The target is the bacterial sulfur reduction protein DsrE.

Target sequence: MNESTAICRRILVLARNEPEEAMRVAAGLTIIGHELELVFMHRPLTEDEAESEHAELLELCEIVPKTTVEGMREHFTLLDSQALAALISESERVISL

Starting minibinder sequence: SRSERLAELAIKFFKMEAKKTKDEDKKKIIEEMVEAIEEALENGDENIEELIEADYEDFEKIQ

In silico complex, binder last:
């Protein structure tokens, strides 16, 4: 069976309520060949979330997260409403967690 | 080294899932997936990406 025939999707994961699960899902979709974007929303990550092994997963996926949360702008690119809408429009699938 | 990065990702992903799993039977299955990927990586198996995708599909079934 030829894995190179699998279709790569551009998928956006919106991390609203479950950022660790969002990171895990993004890693899983990367494993099976999709292109992932990840946006942290609603609130800053807790210390446990920010220091989890999930950051290493994202590095291996080559995912550079973005955020709509002002308090995280020093760690991630901050998206305003227009930038977020553009990212959503460019995505073939949007998953909210 | 695309395949090597993918293997590193899958190994870490499954090790983290194994740590979270309280069901001993499921944990052992996931640990065997890790061992298979590690062996394929060490041996330079050219089918490692197919192994990883198959393991991910099996992982989802046992969740």
């Amino acid at each position: 069976m030829n894995e190179s025939t699998a279709i790569c999707r551009r998928i956006l994961v919106l991390a609203r309520n479950e950022p660790e699960e969002a990171m895990r899902v993004a890693a899983g979709l990367t494993i099976i060949g999709h292109e992932l974007e990840l946006v942290f929303m609603h609130r800053p990550l807790t210390e446990d979330e920010a220091e989890s092994e999930h950051a290493e997963l994202l590095e291996l996926c080559e995912i550079v997260p973005k955020t709509t949360v002002e308090g995280m702008r020093e760690h991630f690119t901050l998206l305003d409403s227009q930038a977020l809408a553009a990212l959503i429009s460019e995505s073939e699938r949007v998953i909210s967690l | 080294s695309r395949s090597e990065r993918l293997a590193e990702l899958a190994i870490k992903f499954f090790k983290m899932e194994a740590k979270k799993t309280k069901d001993e039977d499921k944990k052992k299955i996931i640990e065997e997936m890790v061992e298979a990927i590690e062996e394929a990586l060490e041996n330079g198996d050219e089918n490692i990406e197919e192994l990883i995708e198959a393991d991910y599909e099996d992982f989802e079934k046992i969740q």

Every structure and binding outcome here is predicted by computation, not measured.

Does R5V+Y56W reduce the binder's affinity for the target?

Yes, predicted affinity falls sharply. In the starting design, the binder's R5 on helix 1 forms a salt bridge with target E62, and its Y56 on helix 3 rests against target G28, I31 and I32. The candidate cannot be placed reliably on the target, and neither swap can be blamed alone. The starting design remains the parent, the best design so far.

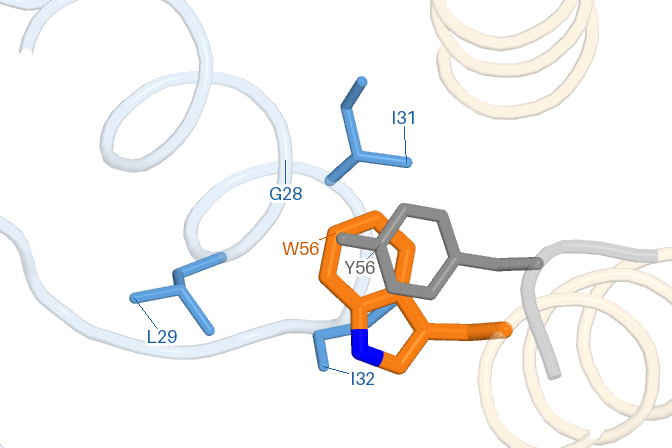
Y56W is shown near target G28, I31 and I32, with the old side chain gray, the new one orange and target residues blue. In every panel, a dashed line is a polar contact in that particular model; the text counts only contacts that most of the models share.

Does the F13W candidate represent an improvement in binding?

No, modelled binding is about level with the parent's, so the swap is left out. The binder's F13 on helix 1 touches target R24, G28, I31 and L57. Tryptophan trades the R24 packing for a hydrogen bond to that residue's backbone and also reaches A27. Binder E8 and L9 gain packing, but K12 loses its salt bridge to target E53, so gains and losses may cancel.

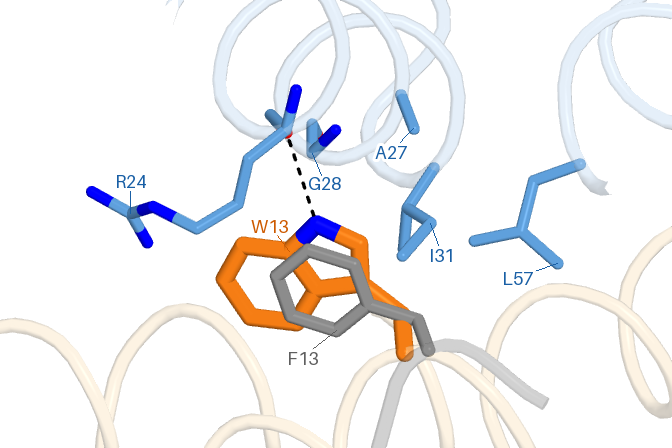
F13W is shown with target R24, A27, G28, I31 and L57.

Does L9Y strengthen binding to the target?

No, binding is predicted to get much weaker. The binder's L9 on helix 1 nestles among target T30, I31, L60 and C61. With tyrosine, no dependable bound arrangement emerges, perhaps because this largely nonpolar site cannot accommodate a bulky ring tipped with a hydroxyl.

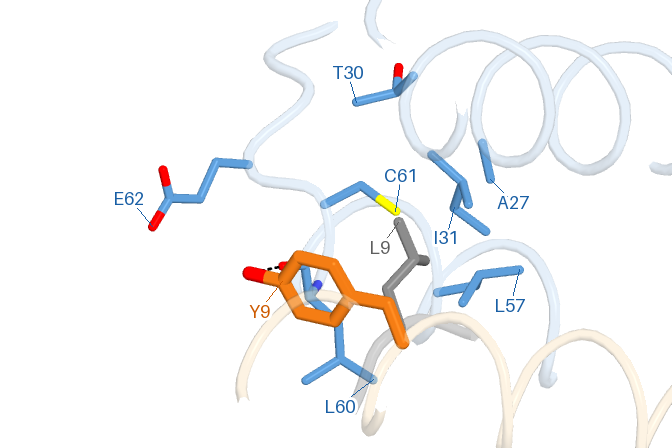
L9Y is shown among target T30, I31, L60 and C61.

Could E53V cost the binder some of its grip?

No, the predicted grip tightens greatly, and this candidate becomes the parent. The binder's E53 on helix 3 only grazes target I32, and valine only grazes I31 and I32. Such light contacts do not explain the gain, though removing a charge beside a hydrophobic patch may help.

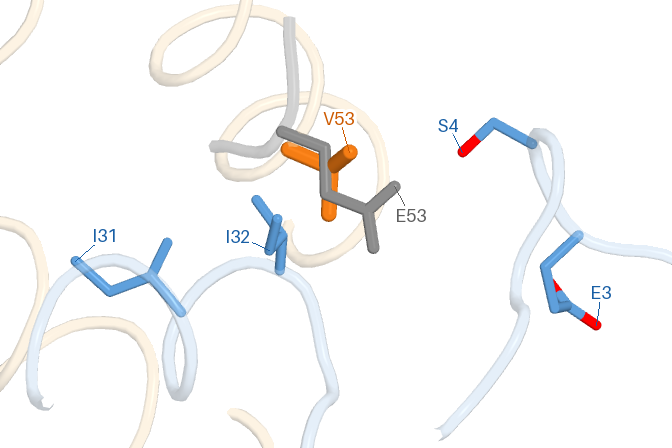
The binder's E53V is shown near target I31 and I32.

Is E8V affinity-enhancing, affinity-reducing or affinity-neutral?

It is roughly neutral in the prediction, and the parent stays. On helix 1, the binder's E8 brushes target L60, whereas valine sits snugly against it. That extra hydrophobic contact seems to add little.

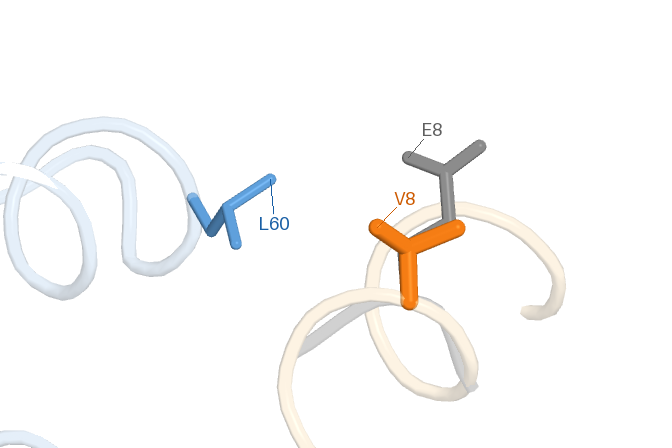
E8V is shown beside target L60.

Should I worry that K12R+E32D might wreck binding?

No, it is expected to enhance binding, and both swaps pass into the parent. On helix 1, the binder's R12 keeps lysine's contacts with target L57 and L60 but gives up its salt bridges to target E53 and E56. Binder position 32, on helix 2, makes no lasting contact before or after. Elsewhere, binder R5 and E8 settle against target L60, with R5 hydrogen bonding to its backbone, while binder L6 leaves target I31. The closer fit around L60 may account for the gain, but neither swap can take sole credit.

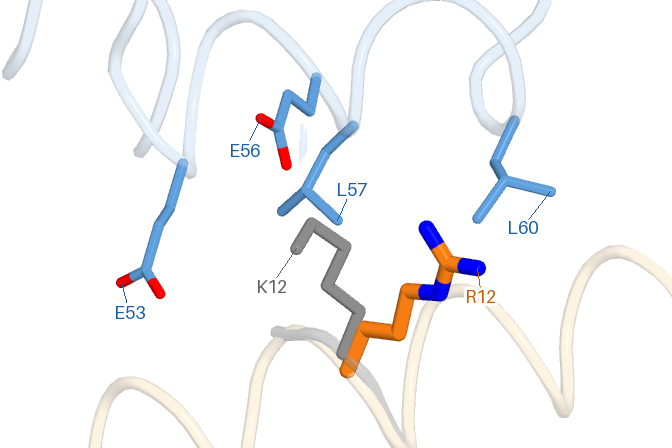
K12R is shown with target E53, E56, L57 and L60.

Does Y56I lower the binder's affinity?

Yes, computed affinity drops steeply. Isoleucine still meets target I31 and I32 but loses tyrosine's contact with G28. Binder R5 also loses its backbone hydrogen bond, and binder F13 its contact with target A27. Glycine leaves a hollow on a helix surface, which a short, branched side chain probably cannot reach.

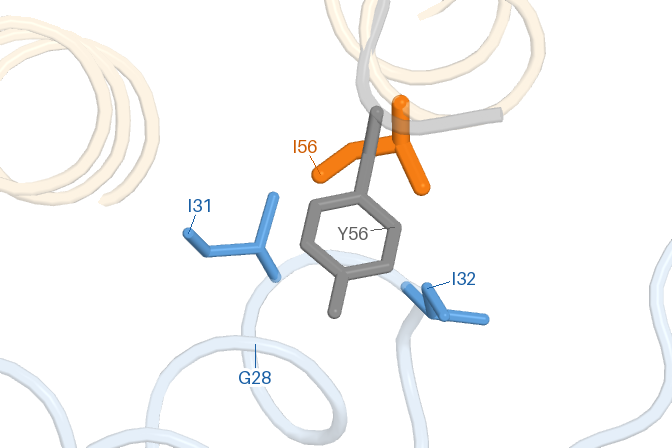
Y56I is shown against target G28, I31 and I32.

Is the L9V candidate an improvement on the parent?

No, it is a large predicted regression. Valine retains target I31, L60 and C61 but lets go of T30 and L57, both of which the parent's leucine touches. Binder R5 and F13 also lose contact with target L60 and A27, respectively. Valine is probably too short, and it is generally less favorable in helices.

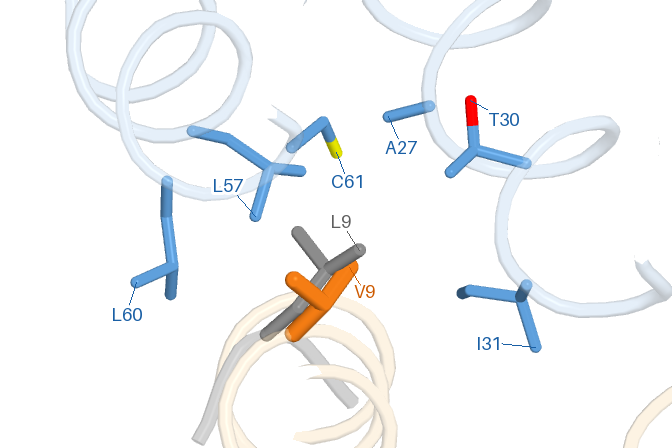
L9V is shown among target T30, I31, L57, L60 and C61.

Does R5E make binding stronger?

No, modelled binding becomes far weaker. The parent's arginine pairs with target E62 and both touches and hydrogen bonds to target L60. Glutamate holds no stable contact, and binder E8 and L9 lose packing too. Placing a negative charge near the target's E62 plausibly turns attraction into repulsion.

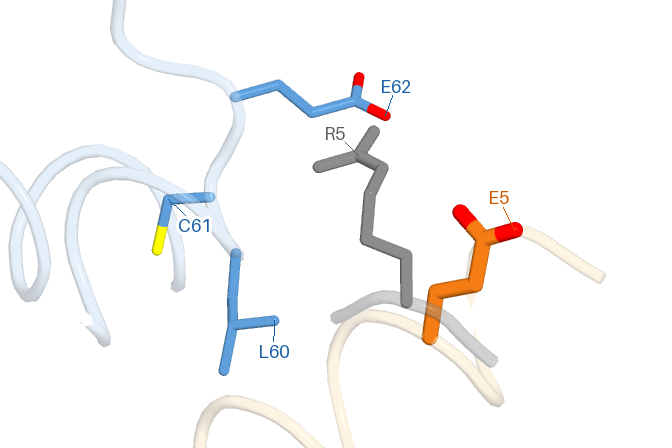
R5E is shown near target L60, C61 and E62.

Could R5K loosen the binder's grip?

Yes, the predicted grip loosens. Lysine preserves the salt bridge to target E62 but loses arginine's packing and its hydrogen bond to the L60 backbone, while binder L6 regains target I31. Positive charge appears to do only part of the job, with arginine's broad guanidinium group supplying the rest.

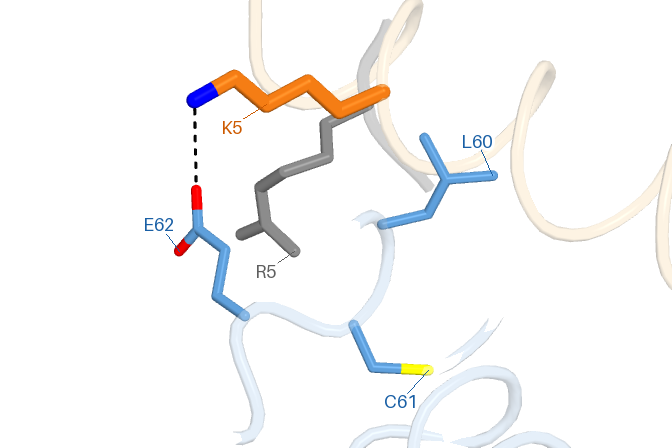
R5K is shown near target L60, C61 and E62.

Does L9F count as enhancing, reducing or neutral for affinity?

It is predicted to be affinity-reducing. Phenylalanine keeps most of leucine's partners, exchanging target T30 for A27. Binder E17 and Y56 gain contacts, but binder R5 loses its packing and backbone hydrogen bond. The ring may nudge helix 1 out of position, consistent with a site that suits leucine better than larger or smaller side chains.

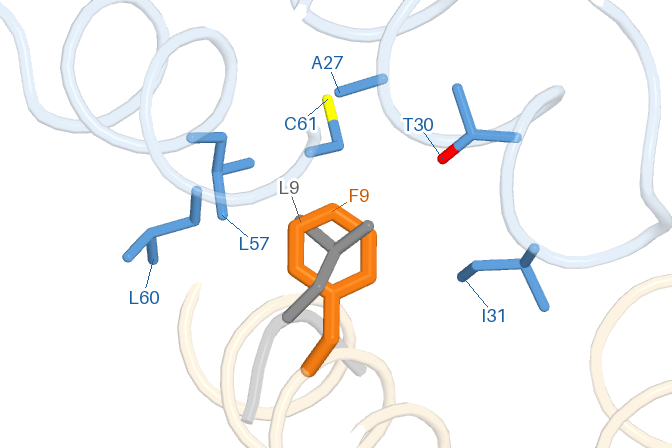
L9F is shown among target A27, T30, I31, L57, L60 and C61.

Is there reason to fear that L9V+F13D harms binding?

Yes, binding is predicted to worsen severely. The parent's L9 and F13 together cover a patch that includes target A27, G28, I31 and L57, and the candidate finds no convincing placement. L9V is already very damaging alone, so aspartate's share is unclear, although burying a charge on a nonpolar surface is usually costly.

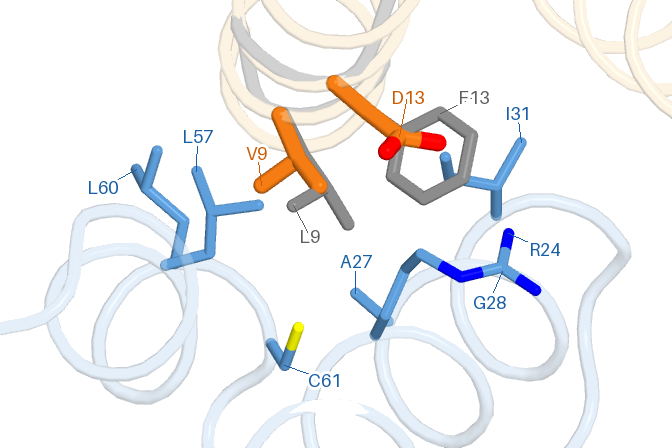
L9V+F13D is laid onto the parent's pose, near target R24, G28, I31, L57 and L60.

Does Y56M reduce affinity for the target?

Yes, predicted affinity decreases. Methionine touches target G28, I31 and I32 just as tyrosine does, so the contacts do not explain the loss. A flat, rigid ring may cover this surface better than a flexible chain.

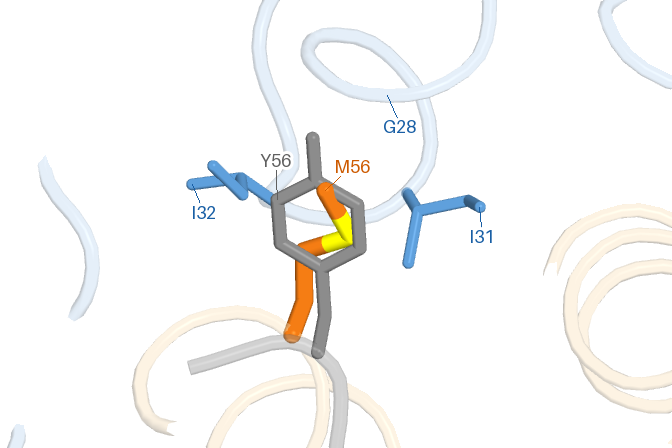
Y56M is shown against target G28, I31 and I32.

Does F13W represent an improvement on the current parent?

Yes, it is a predicted improvement, and the candidate becomes the parent. Tryptophan keeps phenylalanine's contacts with target R24, A27, G28, I31 and L57 and adds a hydrogen bond to the R24 backbone, presumably through its ring NH. This time nothing is lost elsewhere, which may be why a previously neutral swap now helps.

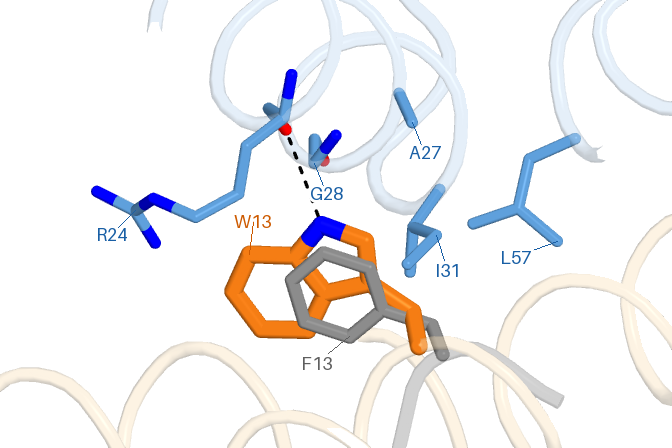
F13W is shown with target R24, A27, G28, I31 and L57.

Does K20E strengthen binding?

No, computed binding gets weaker. The binder's K20 on helix 1 lies near the similarly charged target R24, and glutamate replaces that pairing with a hydrogen bond to target H54. Binder E17, V53 and Y56 gain packing, but binder R5 and E8 lose theirs around target L60 and E62. Those losses may outweigh the local benefit.

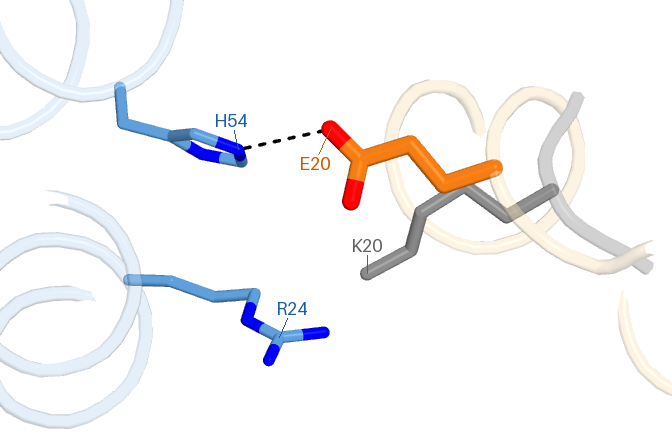
K20E is shown with target R24 and H54.

Could M16H cost the binder some of its hold on the target?

Yes, the modelled hold loosens drastically. The binder's M16 on helix 1 lies against target E53, H54 and L57, and with histidine no trustworthy complex emerges. A stiffer, more polar ring probably cannot fit where methionine does.

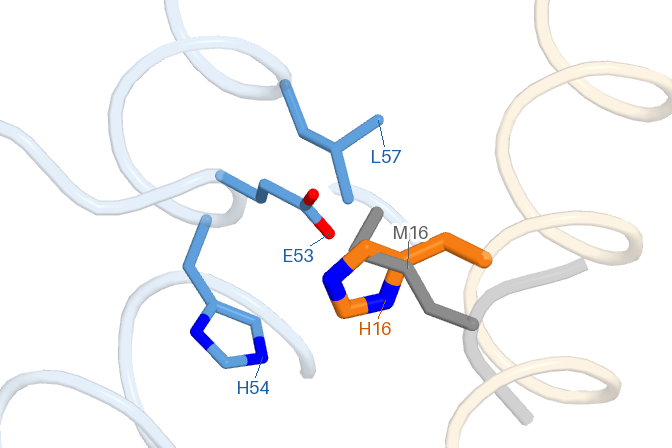
M16H is shown with target E53, H54 and L57.

Which design comes out best overall?

It carries K12R+F13W+E32D+E53V and is predicted to bind far better than the starting design, with a confidently modelled interface.

Final sequence: SRSERLAELAIRWFKMEAKKTKDEDKKKIIEDMVEAIEEALENGDENIEELIVADYEDFEKIQ

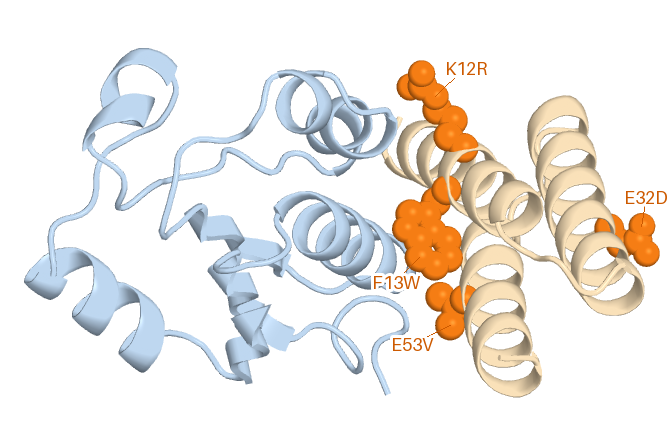
The whole final complex is shown with the target pale blue, the binder pale orange and side chains that differ from the start as orange spheres.

What does this target want from a binder?

The predictions favor a close hydrophobic fit over target G28, I31, L57 and L60. On the binder's helix 1, that means leucine at 9, methionine at 16 and an aromatic residue at 13, where tryptophan helps once the other retained swaps are present. On helix 3, they favor tyrosine at 56 and valine over glutamate at 53.

At the edge of this patch, they favor arginine at binder position 5, engaging both target E62 and the L60 backbone. In the final model, binder R12 and E17 also form salt bridges with target E56 and R24, respectively, though their separate worth is untested.

The predictions argue against resizing binder L9, replacing R5 even with lysine, trading the ring at 56 for isoleucine or methionine, and putting histidine at 16 or glutamate at 20. They tend to reward swaps that leave the neighboring contacts intact, especially those of R5.